The target is an acylphosphatase from unclassified Elusimicrobiota.

Target sequence: MRLSFRISGRVQGVGYRWFVKEAAAKHAVAGWVRNALDGAVEGEAQGGVPALDSFLKEIKSGHPWAEVQEAETQEMLDSQTAEKDFHIKPTA

Starting nanobody, numbered sequentially along the chain: DVQLQASGGGSVQAGGSLRLSCVASQNIESFHSTGWYRQVPGSQRERVALINNVRISYAGSVEGRFTISRDNAKNSIYLQMNNLKPEDSAVYYCRADRLFNYWGQGTQVTVSS

Computed backbone of the complex, before any changes:
């Protein structure tokens, strides 16, 4: 399964993208994360349903200094992207 | 699929109280978070209260007046609304989050002066 995610709140400038990357590695989730120009953090995640569940749970509440106010997710049905790991992309 | 049924809305005078209920079709312990949102026509939905296994949070405008709770045995989420103000008038929605975001049907709350 592959999904897109968008995290709103006090999530930039606090090491949150690195935290997301580490959580992805912990739960064997592939994909990417980046800062958005509007202050959110966004990305795509791919893995098994239990892995994605654990990953999303951790990034929504596990960071000591980020304040997650909103989390939105959507399933990506026609994606052919197949990353082998999880990486941080440039701000867009 | 996840189904959420919200109830308990109605009309009340300012200073009054209402209790909203939301019943989930699945075990609410399986969700990452559950909460209440509200919407006034012409505006975006706004978060009112959120509860997860780590903490409870409220919008600043309702803190001290509203209390979110859950009853796992009844698969239910509640919003106790005290000292209601006309600006609290809105359609209230319950929401549950896991891999995706799930919404209940709205329940109207109307607070008159």
């Amino acid at each position: 399964m592959r999904l897109s995610f968008r995290i709103s709140g006090r999530v930039q400038g606090v090491g949150y993208r690195w935290f997301v990357k580490e959580a992805a590695a912990k739960h064997a989730v592939a994909g990417w994360v980046r800062n958005a120009l509007d202050g959110a953090v966004e990305g795509e995640a791919q893995g098994g349903v239990p892995a994605l569940d654990s990953f999303l749970k951790e990034i929504k509440s596990g960071h000591p200094w980020a304040e997650v106010q909103e989390a939105e997710t959507q399933e990506m049905l026609d994606s052919q992207t197949a990353e082998k790991d999880f990486h941080i992309k440039p701000t867009a | 699929d996840v189904q959420l049924q919200a109830s308990g809305g109605g009309s009340v005078q300012a200073g009054g109280s209402l209790r909203l209920s939301c019943v989930a079709s699945q075990n609410i312990e399986s969700f990452h978070s559950t909460g209440w949102y509200r919407q006034v026509p012409g505006s975006q939905r706004e978060r009112v209260a959120l509860i997860n296994n780590v903490r409870i949070s409220y919008a600043g405008s309702v803190e001290g007046r509203f209390t979110i709770s859950r009853d796992n045995a009844k698969n239910s989420i509640y919003l106790q609304m005290n000292n209601l103000k006309p600006e609290d008038s809105a359609v209230y929605y319950c929401r549950a989050d896991r891999l995706f975001n799930y919404w209940g049907q709205g329940t109207q709350v109307t607070v008159s002066s």

All structures and outcomes here are computed predictions, and none has been tested by experiment.

The first trial, F100L in the binder's CDR3, is predicted to be beneficial. Phe100 lies against the target strand at Thr73, Gln74 and Glu75. Leucine keeps the packing on Gln74 and Glu75 but gives up Thr73, while the neighboring binder residue Leu99 gains contact with target Met1. The smaller side chain may let the loop settle more comfortably. This variant becomes the parent, the best design so far, on which further mutations are made.

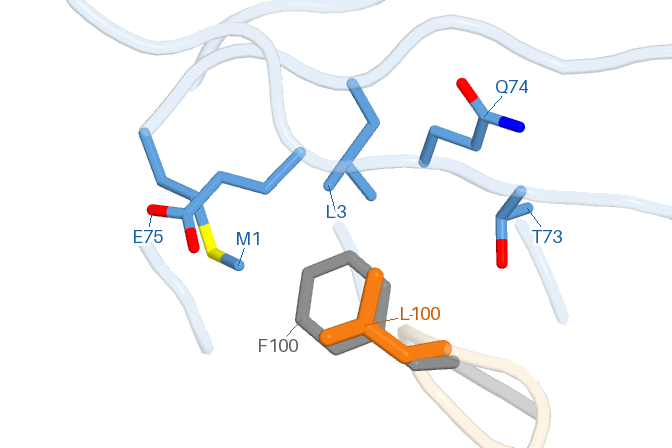
F100L beside target Thr73, Gln74 and Glu75, with the old side chain gray, the new one orange and target residues blue. The close-ups each come from a single predicted structure, whose polar contacts are dashed; the text goes by what most predictions agree on, which may be fewer bonds.

D97Q/L99F, both in CDR3, is strongly disfavored by the calculation. In the parent, Asp97 only grazes target Lys60 and Ala71, whereas Leu99 nestles against Met1, Leu3, Val49 and Asp53 and hydrogen-bonds through its backbone to Thr73. The variant has no reliably predicted binding pose. A rigid ring may fit poorly in this largely hydrophobic patch, although the mutations are not tested separately.

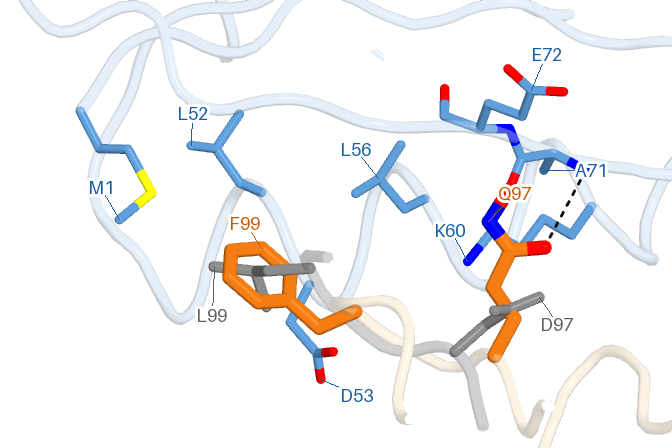
D97Q/L99F with target Met1, Leu52, Asp53, Lys60 and Ala71.

N53S/L99F is predicted to be severely damaging. The binder's Asn53, in CDR2, makes only glancing contact with target Lys57, yet the pose again becomes uncertain. Two variants have now paired Phe99 with a change at a peripheral residue, which casts suspicion on the phenylalanine.

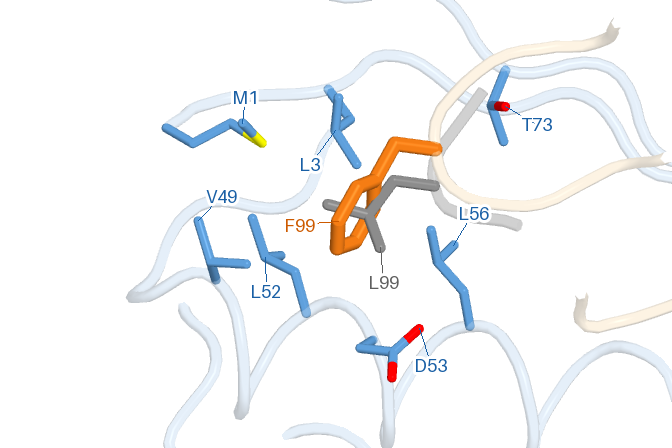
L99F among target Met1, Leu3, Val49, Leu52 and Asp53.

The calculation disfavors L100E. The mutation replaces leucine's packing on target Gln74 and Glu75 with a carboxylate close to that of Glu75, so repulsion between like charges is a likely cause. Elsewhere, binder Arg98 loses its packing and salt bridge with target Asp53.

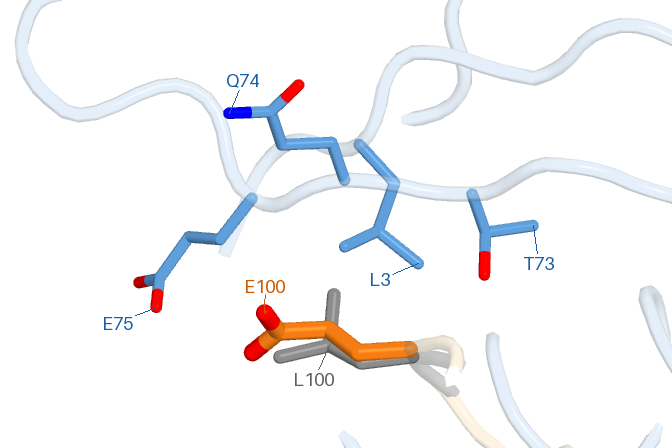
L100E next to target Thr73, Gln74 and Glu75.

L99P is predicted to be highly deleterious, and no dependable pose emerges. Proline cannot reach as far as leucine toward target Met1, Leu3 and Val49. It also constrains the loop and lacks an amide hydrogen, either of which could upset the backbone hydrogen bond to Thr73. This single mutation shows how sensitive binder position 99 is.

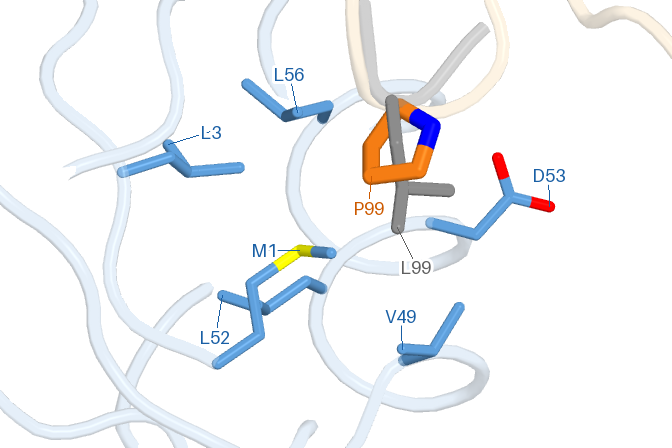
L99P facing target Met1, Leu3, Val49 and Leu52.

For H32N/L99Y, the predicted effect is very damaging. His32, in the binder's CDR1, hydrogen-bonds to Asp53 and Lys60 of the target helix and packs against both, as well as Leu56 and Lys57. Asparagine retains only a hydrogen bond to Asp53 and contact with Lys57. Tyr99 keeps Met1, Val49 and the backbone bond to Thr73 but loses Leu3 and Asp53, and binder Arg98 also lets go of Asp53. Both mutated sites lose contacts, so either could be responsible.

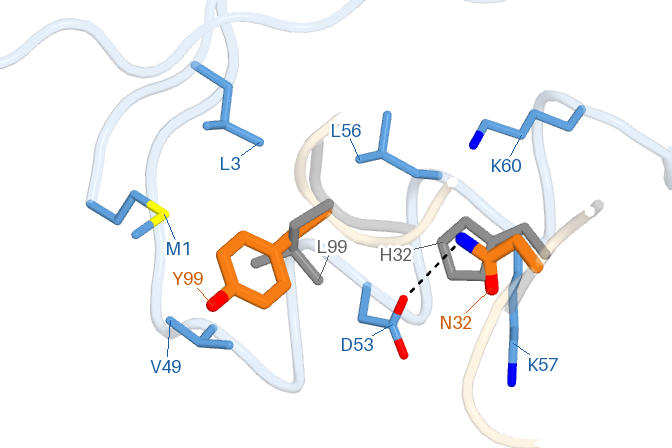
H32N/L99Y with target Met1, Val49, Asp53, Lys57 and Lys60.

R95K/N101H, a pair of CDR3 mutations, is heavily disfavored. Arg95 forms salt bridges with target Glu70 and Glu72 and a hydrogen bond to the backbone of Ala71, whereas lysine here scarcely reaches Glu70. His101 preserves Asn101's packing on Glu72 and still hydrogen-bonds to Thr73, but not to Ala71. Binder Arg98 also loses target Asp53, and Leu100 loses Glu75. The combined changes appear to loosen the loop's hold along the strand.

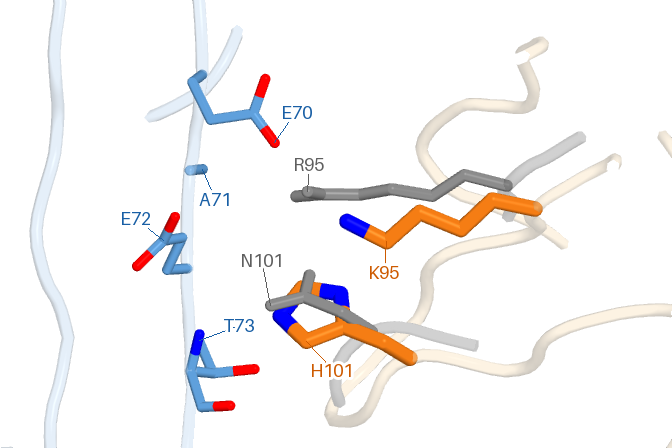
R95K/N101H along target Glu70, Ala71, Glu72 and Thr73.

L100Y is predicted to be deleterious. Tyrosine packs on target Met1 and Glu75 and adds a hydrogen bond to Glu75, while giving up Gln74. The contacts alone do not explain the decline, but both aromatic residues tried at this position fare worse than leucine, suggesting a preference for a smaller aliphatic side chain.

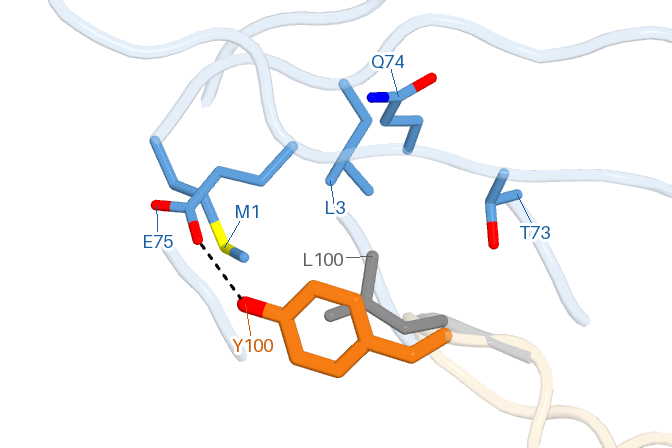
L100Y near target Met1, Gln74 and Glu75.

The single mutation H32K is predicted to be severely damaging and leaves the pose unresolved. Histidine offers the target helix a compact ring that can both donate and accept hydrogen bonds. Lysine might pair with target Asp53, but it has no such ring and would bring a positive charge close to Lys57 and Lys60.

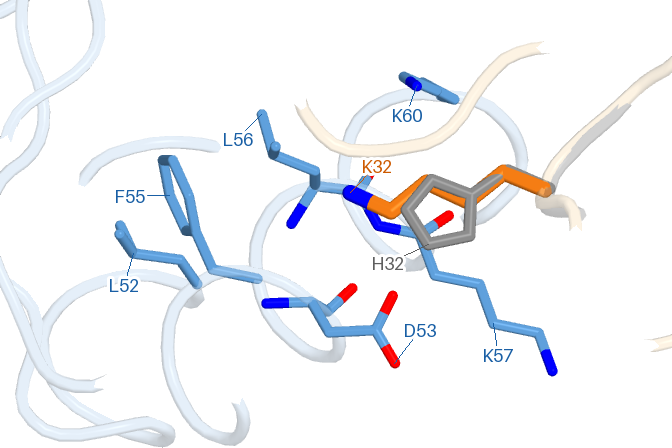
H32K, with the variant laid onto the parent's pose, beside target Asp53, Leu56, Lys57 and Lys60.

The calculation strongly disfavors R95H/R98K. His95, shorter than arginine and mostly uncharged, makes no persistent contact with the target. Lys98, also in CDR3, keeps the packing on target Asp53 and the backbone bond to Lys60 but loses the salt bridge to Asp53. Binder Asn101 loses its bonds to the Ala71 and Thr73 backbone, and Leu100 leaves Glu75. New links from binder Arg55 to the target's Ala66 backbone and from binder Asp97 to Lys60 evidently do not make up for the weakened attachment to the strand.

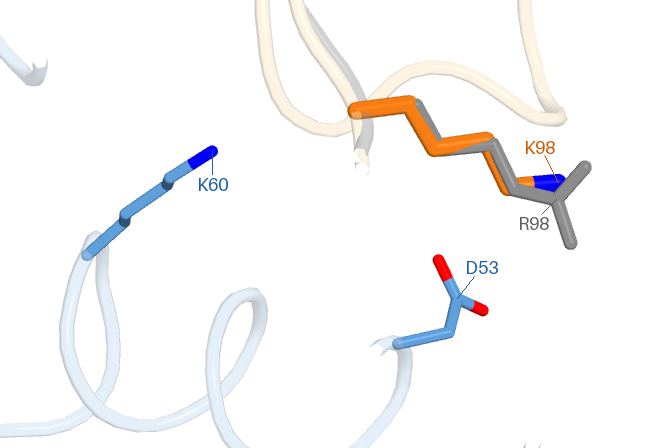
R98K beside target Asp53 and Lys60.

H32N/N101E is predicted to be highly deleterious, with no convincing pose. Asn32 made fewer helix contacts than histidine when tried earlier. Glu101, for its part, lacks the side-chain amide with which asparagine can donate a hydrogen bond to the target backbone, and it would place a negative charge near target Glu72. Either mutation could contribute.

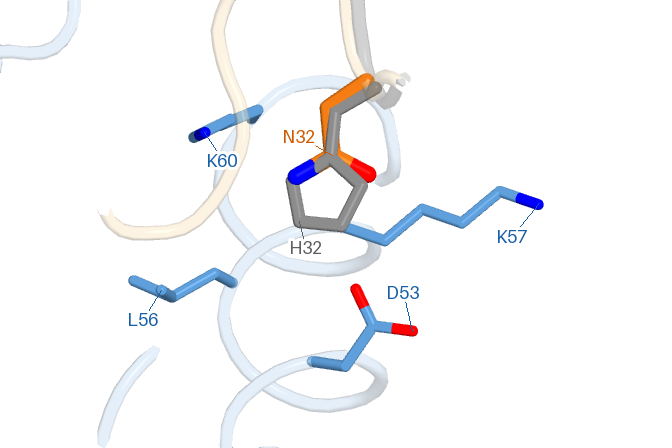
H32N, with the variant laid onto the parent's pose, near target Asp53, Leu56, Lys57 and Lys60.

R95K/L99W is also strongly disfavored. Lys95 keeps a salt bridge to target Glu70 but loses Glu72 and Ala71. Trp99 retains Met1, Val49, Asp53 and the backbone bond to Thr73, though not Leu3. Nearby, binder His32 stops packing on Lys60 and Arg98 separates from Asp53, as might happen if the bulky indole pushed the binder off the helix.

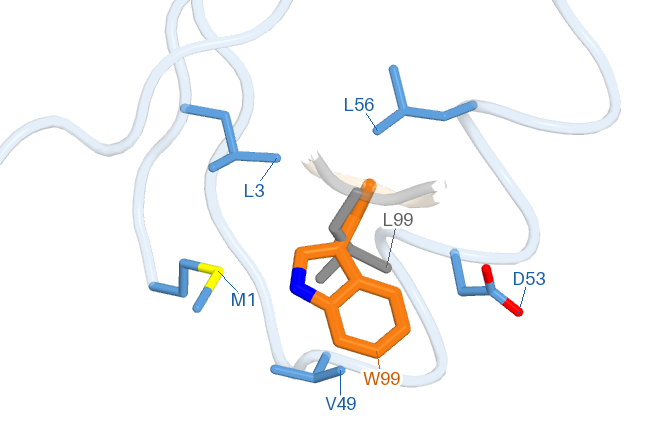
L99W against target Met1, Leu3, Val49 and Asp53.

N53L/R95K is predicted to be neutral. Leu53 packs on target Lys57 and Ser61, where asparagine hardly made contact, while Lys95 again bridges only to Glu70. Arg47 in the binder's framework gains a salt bridge to Glu70, and His32 and Arg98 lose some contact with target Asp53. Gains may be offsetting losses. Lys95 can thus be accommodated, which suggests that its partner mutations mattered in the earlier declines. The parent stays unchanged.

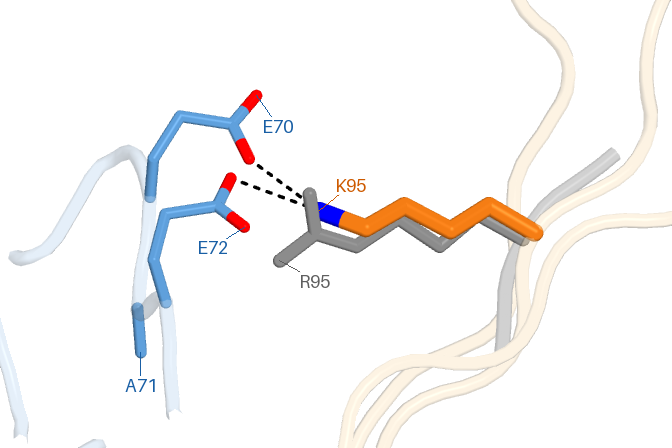
R95K opposite target Glu70, Ala71 and Glu72.

V54T/R98Y is favored by the calculation and becomes the new parent. In CDR2, Thr54 loses valine's packing on target Ser61. Tyr98 keeps the packing on Asp53 and the backbone bond to Lys60 without arginine's salt bridge, which is therefore dispensable here. Binder Arg47 gains a salt bridge to target Glu70 and Leu100 picks up Thr73, while His32 sheds some contact with Asp53. These mixed changes do not clearly explain the gain, and neither mutation can be credited alone.

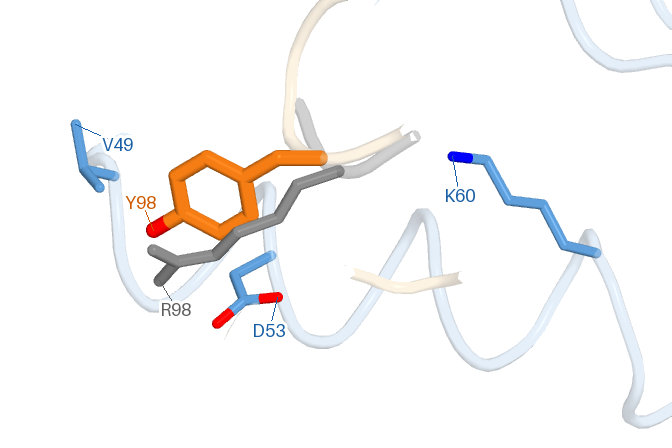
R98Y beside target Val49, Asp53 and Lys60.

N53L/T54I is predicted to be advantageous. Neither Asn53 nor Thr54 holds a stable contact in the parent. Leu53 now packs on target Lys57 and Ser61, and Ile54 on Ser61. Nonpolar side chains plausibly suit this part of the helix because they can rest against the hydrocarbon portion of a lysine and cover a small serine. Both mutations are carried forward in the new parent.

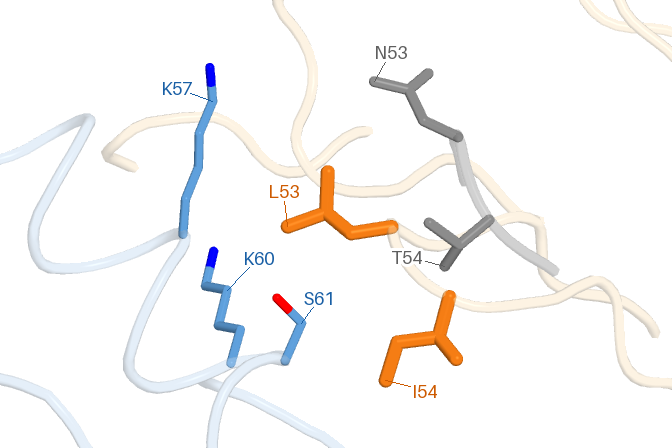
N53L/T54I, with the old binder laid onto the new pose, at target Lys57, Lys60 and Ser61.

H32W/N101E is predicted to be severely damaging, and its pose cannot be assigned with confidence. In the parent, His32 hydrogen-bonds to target Asp53 and Lys60, and Asn101 to the backbone of Ala71 and Thr73. Tryptophan is bulkier than histidine and lacks its accepting ring nitrogen, while glutamate again brings negative charge to an acidic strand. Their separate effects are unknown.

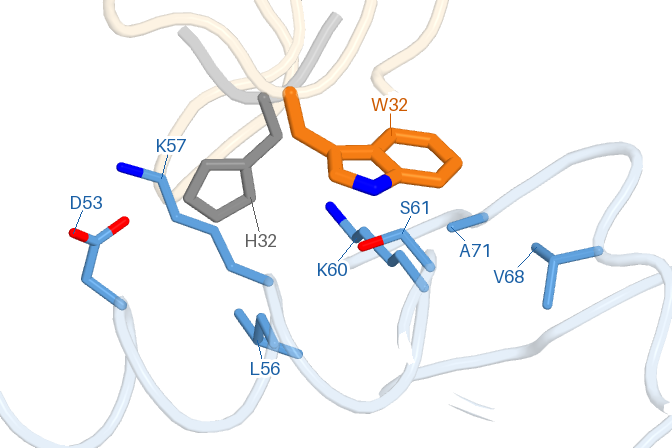
H32W among target Asp53, Leu56, Lys57 and Lys60.

The best design overall carries N53L/V54I/R98Y/F100L. It is strongly favored over the starting nanobody by the calculation, and its interface is predicted with confidence.

Final sequence: DVQLQASGGGSVQAGGSLRLSCVASQNIESFHSTGWYRQVPGSQRERVALINLIRISYAGSVEGRFTISRDNAKNSIYLQMNNLKPEDSAVYYCRADYLLNYWGQGTQVTVSS

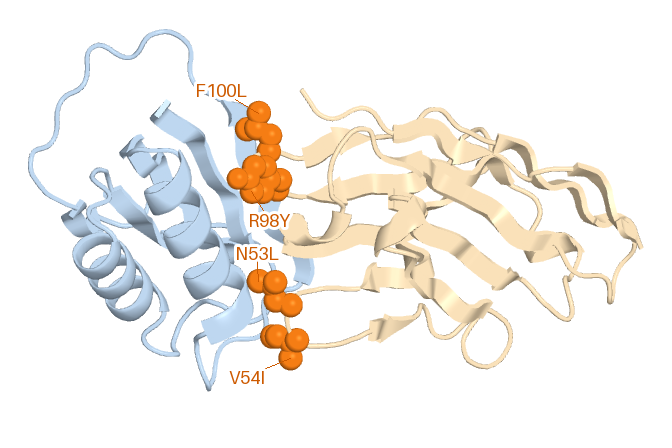
The final complex, with the target pale blue, the binder pale orange and side chains that differ from the start shown as orange spheres.

The predictions favor a binder that holds both the target's helix and the acidic strand from Gln69 to Glu75. On the helix, they favor histidine at binder position 32, hydrogen-bonding to Asp53 and Lys60 and packing on Leu56 and Lys57. Aliphatic residues at binder positions 53 and 54 cover target Lys57 and Ser61. Position 98 packs on Asp53 and bonds through its backbone to Lys60, and it need not be charged. Between helix and strand, leucine is preferred at binder position 99, against target Met1, Val49 and Leu52.

Along the strand, binder Arg95 gives the fullest pairing with Glu70 and Glu72, although lysine is tolerated in one combination. Binder Asn101 bonds to the target backbone, and leucine is the best residue tried at position 100, over Thr73 to Glu75. The framework residues Tyr37 and Arg47, never mutated, add hydrogen bonds to target Glu70 and the Gln69 backbone.

The predictions argue against replacing His32, against proline at position 99, and against aromatic or acidic residues at 100. Aromatic residues at 99, histidine at 95, and histidine or glutamate at 101 also look best avoided, though that evidence comes only from paired mutations.